# Side-chain swaps in a minibinder against Burkholderia territorii cytochrome C

The starting design was a 68-residue minibinder with two helices, modelled against cytochrome C from Burkholderia territorii. All structures here were computed, and every binding outcome was scored from them rather than measured.

Target sequence: MRASATRLLHRALMAAAASCAIGVPAHADGVTDTTLARQHWVLNCMGCHTATGDGIPGKVPPLANSLGYFTHLPAGREYVMRVPGASNSALSDQDLADVLNWVLTTMNRDALPHDFKPYTADEIAAHRRPAFSDVATVRARLVRELHERGIDGVSERY

Starting design: QELDKDYIKLMGTARKIAKKALNNFQKKLRENSDGDDDDDDRNKKVEKMLDVLTLAMDILRILYFALQ

The two are predicted to dock like this:
Amino acid sequence: MRASATRLLHRALMAAAASCAIGVPAHADGVTDTTLARQHWVLNCMGCHTATGDGIPGKVPPLANSLGYFTHLPAGREYVMRVPGASNSALSDQDLADVLNWVLTTMNRDALPHDFKPYTADEIAAHRRPAFSDVATVRARLVRELHERGIDGVSERY
Amino acid sequence: QELDKDYIKLMGTARKIAKKALNNFQKKLRENSDGDDDDDDRNKKVEKMLDVLTLAMDILRILYFALQ
Repeated sequence: MRASATRLLHRALMAAAASCAIGVPAHADGVTDTTLARQHWVLNCMGCHTATGDGIPGKVPPLANSLGYFTHLPAGREYVMRVPGASNSALSDQDLADVLNWVLTTMNRDALPHDFKPYTADEIAAHRRPAFSDVATVRARLVRELHERGIDGVSERY
Repeated sequence: QELDKDYIKLMGTARKIAKKALNNFQKKLRENSDGDDDDDDRNKKVEKMLDVLTLAMDILRILYFALQ
């Protein structure tokens, strides 16, 4: 009686542990302090992009399950750094790298290229500015290029 | 990215209040901590505070657009 309940509990624990063995995105990390990166998200990004990162239809593009597709293109990787909300933010280059990597690894895991390389403070410093003045046109061109590569997870209108 | 000036001002005010509240909260956590073993506990408490701030700001956004 007690042995049967213990075995069932051990099997449930082993099954839960096996379920936690989801692949480690070691190369998708790049966040030096996950709690601090989330703090930057809450204080600098979430007000416009919403708590889920879904954006505001017709006004603010989604980040969740959307932003990561742009990193398949070199010009898309630059776009992420040069959107006005990122380029013009008061975040340091390191803090911007951390929050961008946090968004990409927490909300875009399936969208990222397999060989995604996290942003670094040095890359941000080199490419962050100037902000795009017509960011919607840049985004639309990148979406069309992604579609030509068979990547259909983003659309020009949001 | 085009948003209402009033919305931007509201969320800017909310952000400033949230930042001050979070800074004060983290200051109190450090003053009550005596060692490195408390870093993970402090992070857990900060994460809970971030959950509260997230909910508050999300409710504020929803109310703003509902009253338009």

The binder's second helix lay along the target's helical stretch from T35 to M46, its E47 and D51 forming salt bridges with target R38. On the first helix, R15 and K19 rested against target L43, and Y7 hydrogen-bonded to the target's G47 backbone. Each swap below changed a binder residue, and each variant was built on and compared with the running best.

## The helices along target residues 35 to 50

The first variant combined M11→R, Q26→E and R61→M, and its predicted affinity was much lower. The binder's R61 had leaned on target T50, while M11 and Q26 had grazed target G47 and Q39. The variant could not be placed reliably, leaving the cause unresolved.

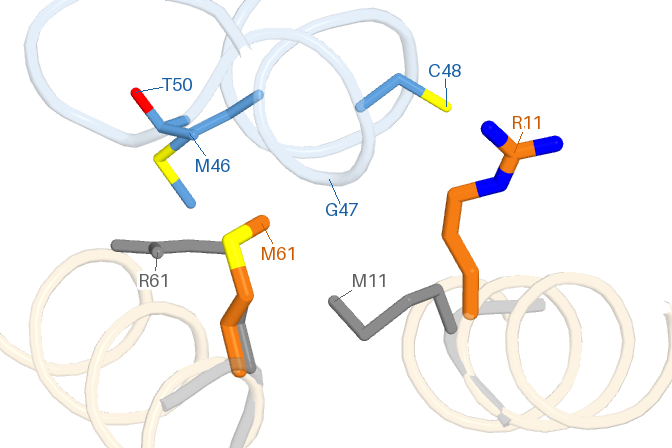
M11→R and R61→M laid onto the earlier pose near target M46, G47, C48 and T50, with old side chains gray, new ones orange and target residues blue. In every panel, a dashed line is a polar contact in that particular model; only those that persist from model to model count as bonds in the text.

With L50→I, L53→I and I59→A, the modelled interaction became far weaker, again without a dependable pose. The binder's L50 had spanned target R38, Q39 and V42, whereas L53 only brushed V42 and I59 had no consistent contact. Isoleucine branches nearer the backbone than leucine and may have fitted poorly at position 50.

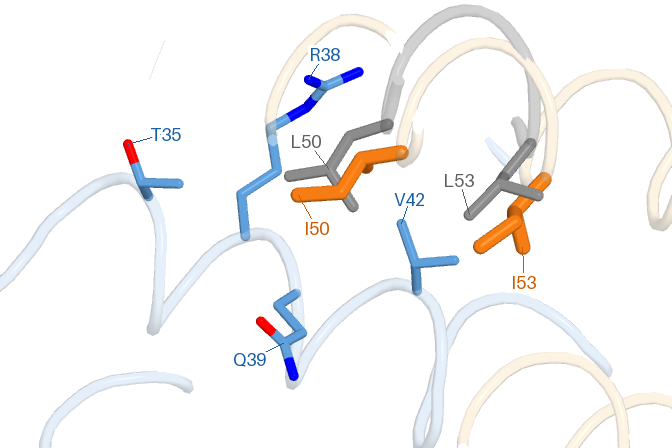
L50→I and L53→I beside target T35, R38, Q39 and V42.

A variant carrying E2→Q, L22→V and L53→F was predicted to bind more weakly. The pose moved, but Q2 still skimmed target K59 and V22 still met target Q39. Despite its bulk, F53 made only glancing contact with target V42 and M46. These contacts did not explain the loss.

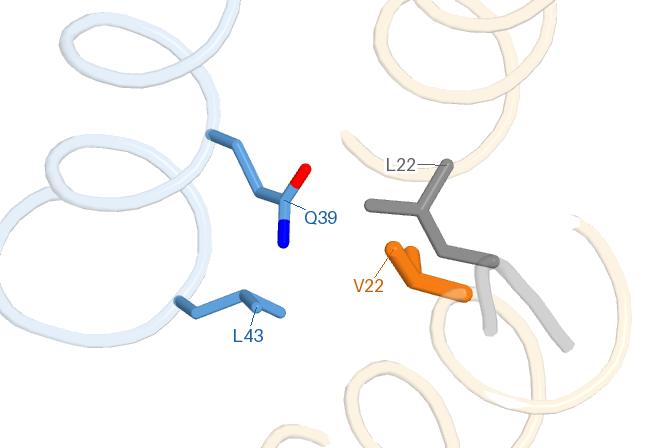
L22→V with target Q39 and L43.

L53→I on its own raised predicted affinity and became the running best. Isoleucine settled against target V42, which leucine had hardly reached, suggesting that shape mattered more than size here. The earlier loss involving this swap therefore probably arose from its companions.

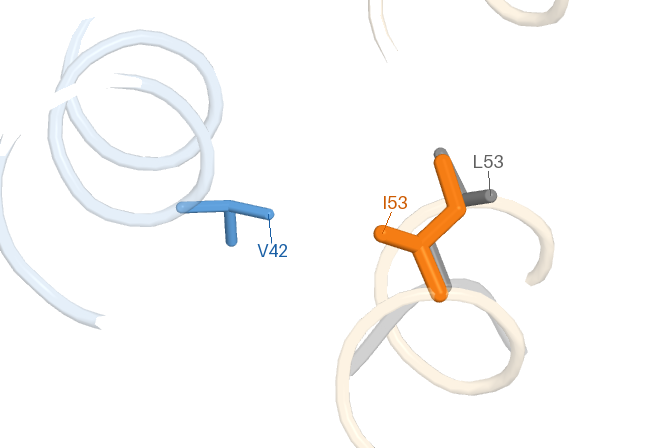
L53→I next to target V42.

Predicted affinity fell sharply with Q26→D, L50→Q and F65→P. No trustworthy pose emerged. In the running best, Q26 hydrogen-bonded to target Q39, L50 covered target R38, Q39 and V42, and F65 lay against target I56. A shortened hydrogen-bond partner, a polar group on a hydrophobic patch and a helix-breaking proline were all plausible causes.

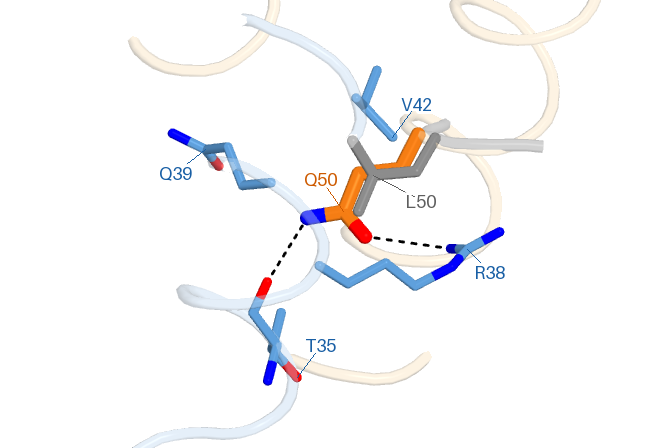
L50→Q among target T35, R38, Q39 and V42.

The pair R15→Q and D39→K strengthened the modelled interaction and was carried forward. The binder's Q15 kept arginine's contact with target L43 and added hydrogen bonds to the backbone of L43 and G47, a role suited to a neutral amide. K39 formed a salt bridge with target D33, where aspartate had made no lasting contact. As the pose shifted, the binder's L3 left the target and Q1 reached target G58 and Y158. Either swap could have contributed.

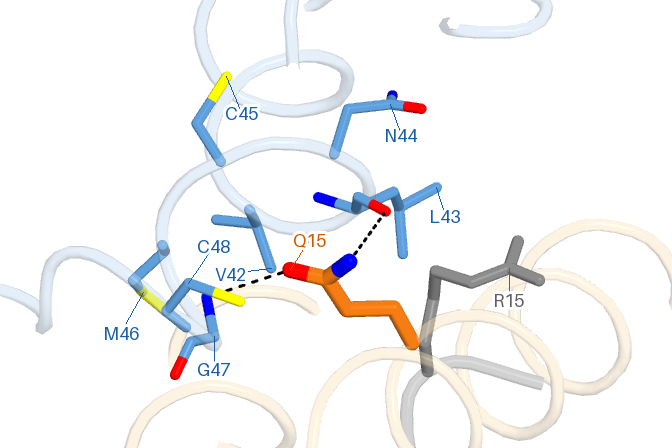
R15→Q alongside target residues V42 to C48.

Adding A21→I, N43→T and T54→V gave a variant predicted to bind more tightly, the new running best. The binder's T43 retained contact with target T35 and hydrogen-bonded to the target's T32 backbone. V54, with a methyl replacing threonine's hydroxyl, lay against target V42 as well as M46, plausibly a better match for those nonpolar side chains. I21 had no stable contact, and the shifted pose brought the binder's K39, R42 and V46 against target G30 and V31.

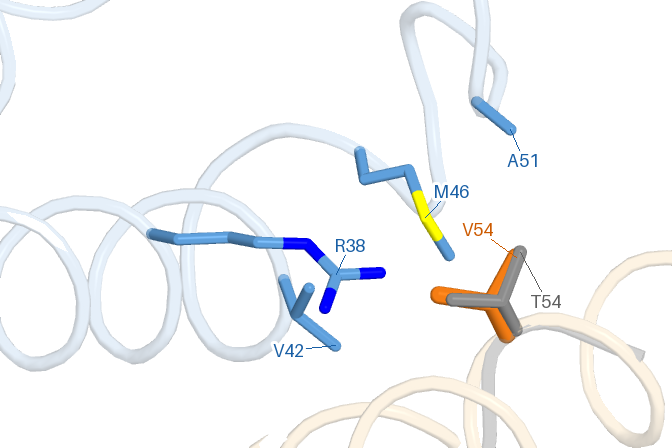
T54→V near target R38, V42, M46 and A51, with the old binder laid onto the new pose.

Together, K19→V, Q26→Y and R61→T lowered predicted affinity greatly. The binder's V19 still met target L43, and Y26 gained a hydrogen bond to target Q39. However, R61 had been hydrogen-bonding to the target backbone at M46 and G47, and the short threonine merely grazed target T50. That lost reach may have mattered, although the pose also moved and I53 came away from target V42.

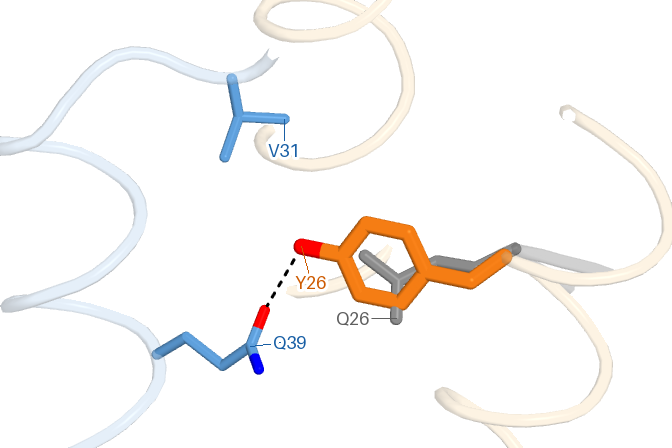
Q26→Y near target V31 and Q39, with the old binder laid onto the new pose.

## The binder's ends and the target's loops

The variant with Q1→K, A18→G and I21→Y was predicted to bind much more weakly. The binder's Q1 had touched target G58, R157 and Y158, hydrogen-bonding to the Y158 backbone; lysine only brushed target G58 and K59. Y21 found target A17, but the shifted pose cost E2 its backbone hydrogen bond with target G58. Glycine, marginal against target L43 like alanine before it, may also have loosened the first helix.

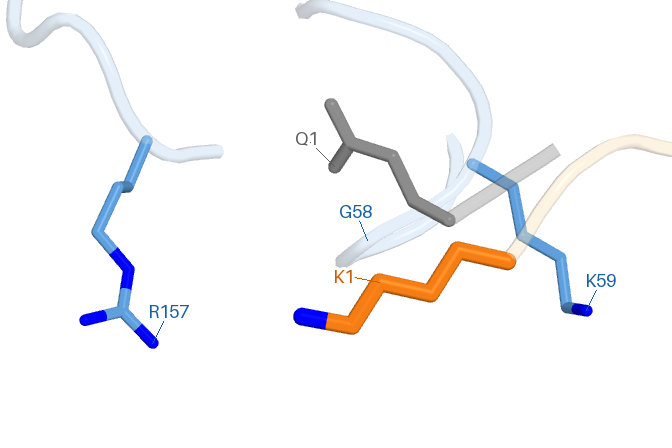
Q1→K near target G58, K59 and R157, with the old binder laid onto the new pose.

The modelled interaction weakened with D37→G and R42→I. Binder position 37 had no steady partner either way. R42 had rested on target G30 and V31, which the shorter isoleucine scarcely reached, so length may have been useful here. The bond between the binder's E2 and target G58 also disappeared.

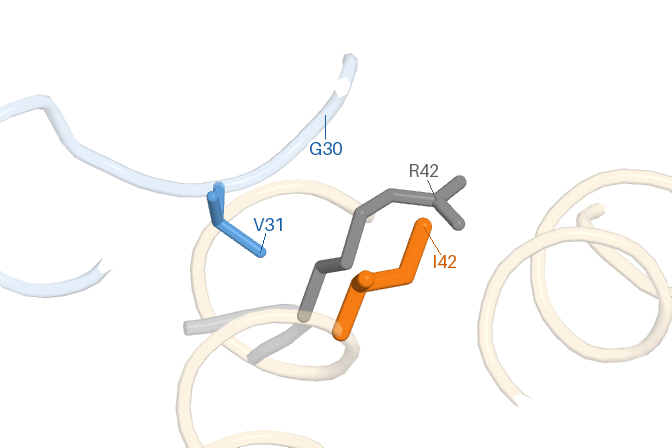
R42→I beside target G30 and V31, with the old binder laid onto the new pose.

L3→I, L22→V and F25→W produced higher predicted affinity, and this variant became the running best. The binder's V22 sat against target L43, a nonpolar partner, where leucine had met Q39. Neither I3 nor W25 held a persistent contact, but the binder's N23 and R30 gained hydrogen bonds to the target backbone at A26 and H27. The benefit may have been indirect, and since L22→V had also appeared in a weaker variant, it could not take the credit alone.

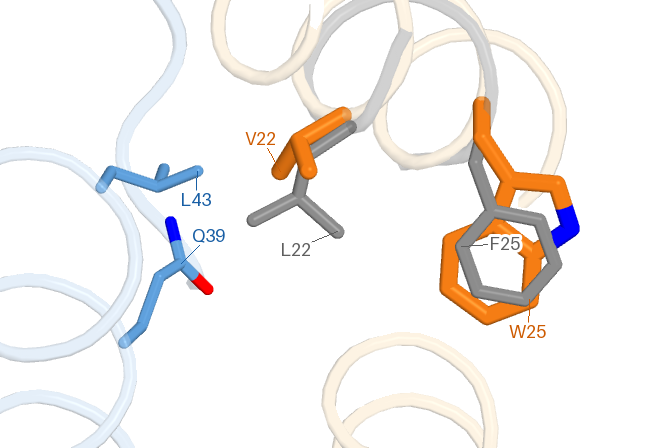
L22→V and F25→W with target Q39 and L43, the old binder laid onto the new pose.

## The target's N-terminal helix and neighbouring surfaces

Combining I17→V and L50→V caused a large drop in predicted affinity. Each swap removed a single carbon. The binder's V17 lost target L13 and A17, while V50 kept target Q39 and V42 but lost R38. In the altered pose, the binder's D6, K9 and L10 also lost contacts with the target's N-terminal helix. Both valines may have been too short.

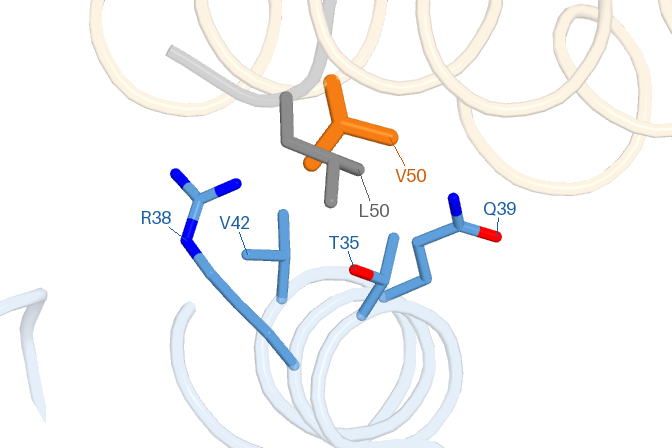
L50→V facing target T35, R38, Q39 and V42.

With M57→F, L60→Y and F65→D, the design was predicted to bind more weakly. The binder's F57 extended from target M46 to G47, and Y60 spread from target L9 to H10 and L13, hydrogen-bonding to H10. D65, however, lost the ring's contacts with target I56 and K59. The pose shifted, putting the binder's E2 near the like-charged target D134. These costs may have outweighed the added aromatic contacts.

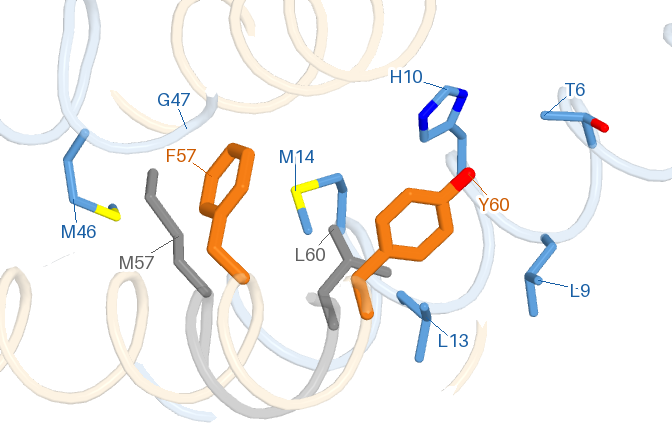
L60→Y and M57→F with target T6, L9, H10, L13, M14, M46 and G47.

Predicted affinity was also lower for M11→F, T43→V and F65→H. The binder's F11 met target G47 as methionine had. V43, lacking a hydroxyl, lost the hydrogen bond to the target's T32 backbone, and the more polar H65 only skimmed target I56. Either change could have weakened the fit.

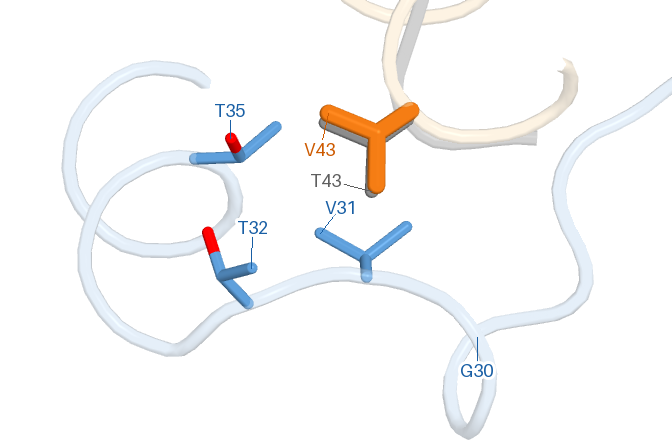
T43→V near target G30, V31, T32 and T35, with the old binder laid onto the new pose.

## Polar contacts from target G30 to G58

The swaps E2→V, Q15→L and R42→V made the modelled interaction much weaker. The resulting placement was too uncertain to interpret. All the original residues had hydrogen-bonded to the target backbone: E2 through its own backbone to G58, Q15 to C45 and G47, and R42 to G30. Leucine and valine side chains cannot form such bonds, a possible reason for the loss at positions 15 and 42.

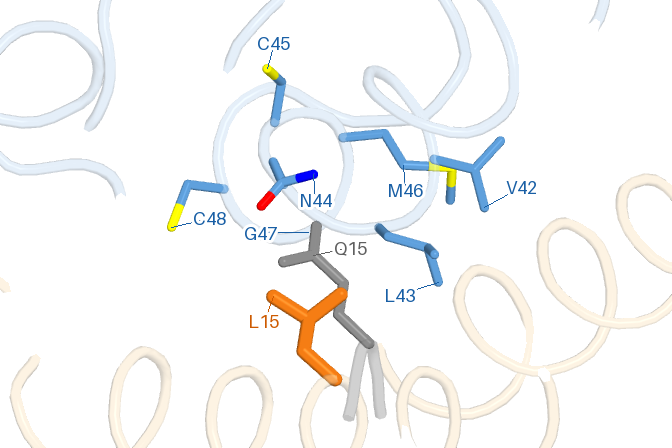
Q15→L alongside target residues V42 to C48.

A variant with M11→T and K39→H was predicted to bind far more weakly. Locally, T11 gained a hydrogen bond to the target's G47 backbone, and H39 bonded to the target's G30 backbone while giving up lysine's contacts with V31 and T32. Elsewhere, the binder's Q1 and Y7 lost hydrogen bonds to target Y158 and C48. This exchange did not readily explain so large a decline.

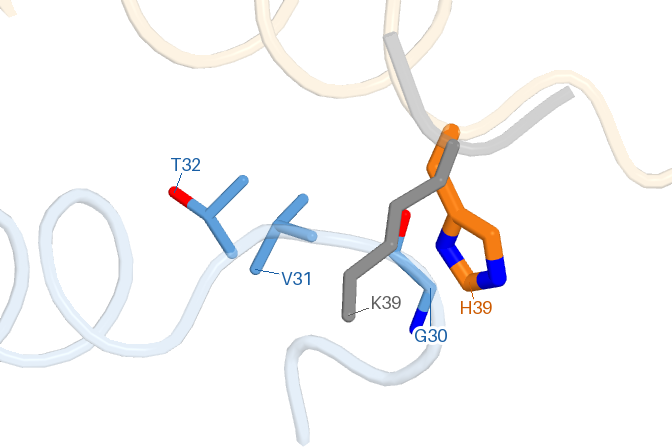
K39→H near target G30, V31 and T32.

The single swap E47→F lowered predicted affinity. Glutamate had hydrogen-bonded to target T35 and formed a salt bridge with target R38; phenylalanine simply lay against R38. With no accompanying swap, the result suggested that this site preferred a charged partner to an aromatic ring.

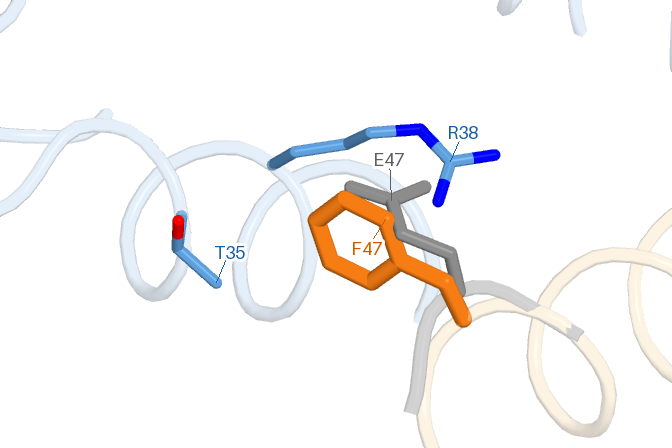
E47→F beside target T35 and R38, with the old binder laid onto the new pose.

## The whole interface

The best design overall carried L3→I, R15→Q, A21→I, L22→V, F25→W, D39→K, N43→T, L53→I and T54→V. Its interface was modelled with confidence, and its predicted affinity was much higher than that of the starting design.

Final design: QEIDKDYIKLMGTAQKIAKKIVNNWQKKLRENSDGDDDKDDRTKKVEKMLDVIVLAMDILRILYFALQ

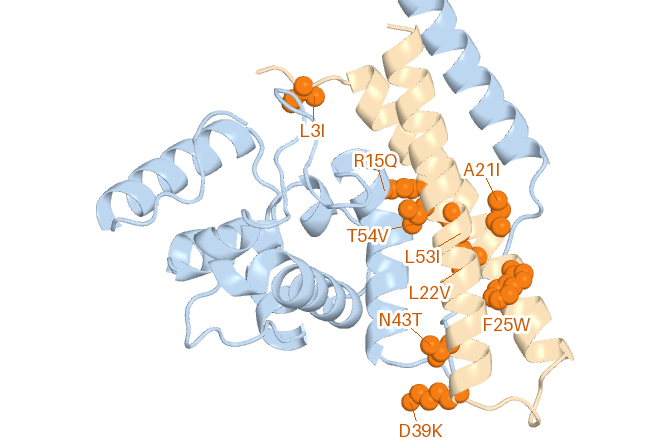
The final complex, with the target pale blue, the binder pale orange and side chains that differ from the start as orange spheres.

Against this target, the predictions favored a nonpolar centre bordered by polar contacts. The binder's L50, I53, V54 and M57 covered the surface around target V42 and M46, with E47 and D51 pairing with target R38. Only isoleucine at 53 and glutamate at 47 were supported by single swaps; the other preferences were inferred from combinations.

Around that centre, the models favored binder side chains able to hydrogen-bond to the target backbone: Y7, Q15 and R61 near target C45 to C48, R42 and T43 near target G30 to T32, and Q1 at target Y158. They also favored nonpolar cover from I17 on target L13 and A17, and from F65 on target I56. The changes to avoid, on this evidence, were replacing L50, even conservatively, removing the acid at 47, shortening R42 or R61, and losing the phenylalanine at 65. Variants that altered M11 or Q26 also had lower predicted affinity, even when the new side chain gained a hydrogen bond.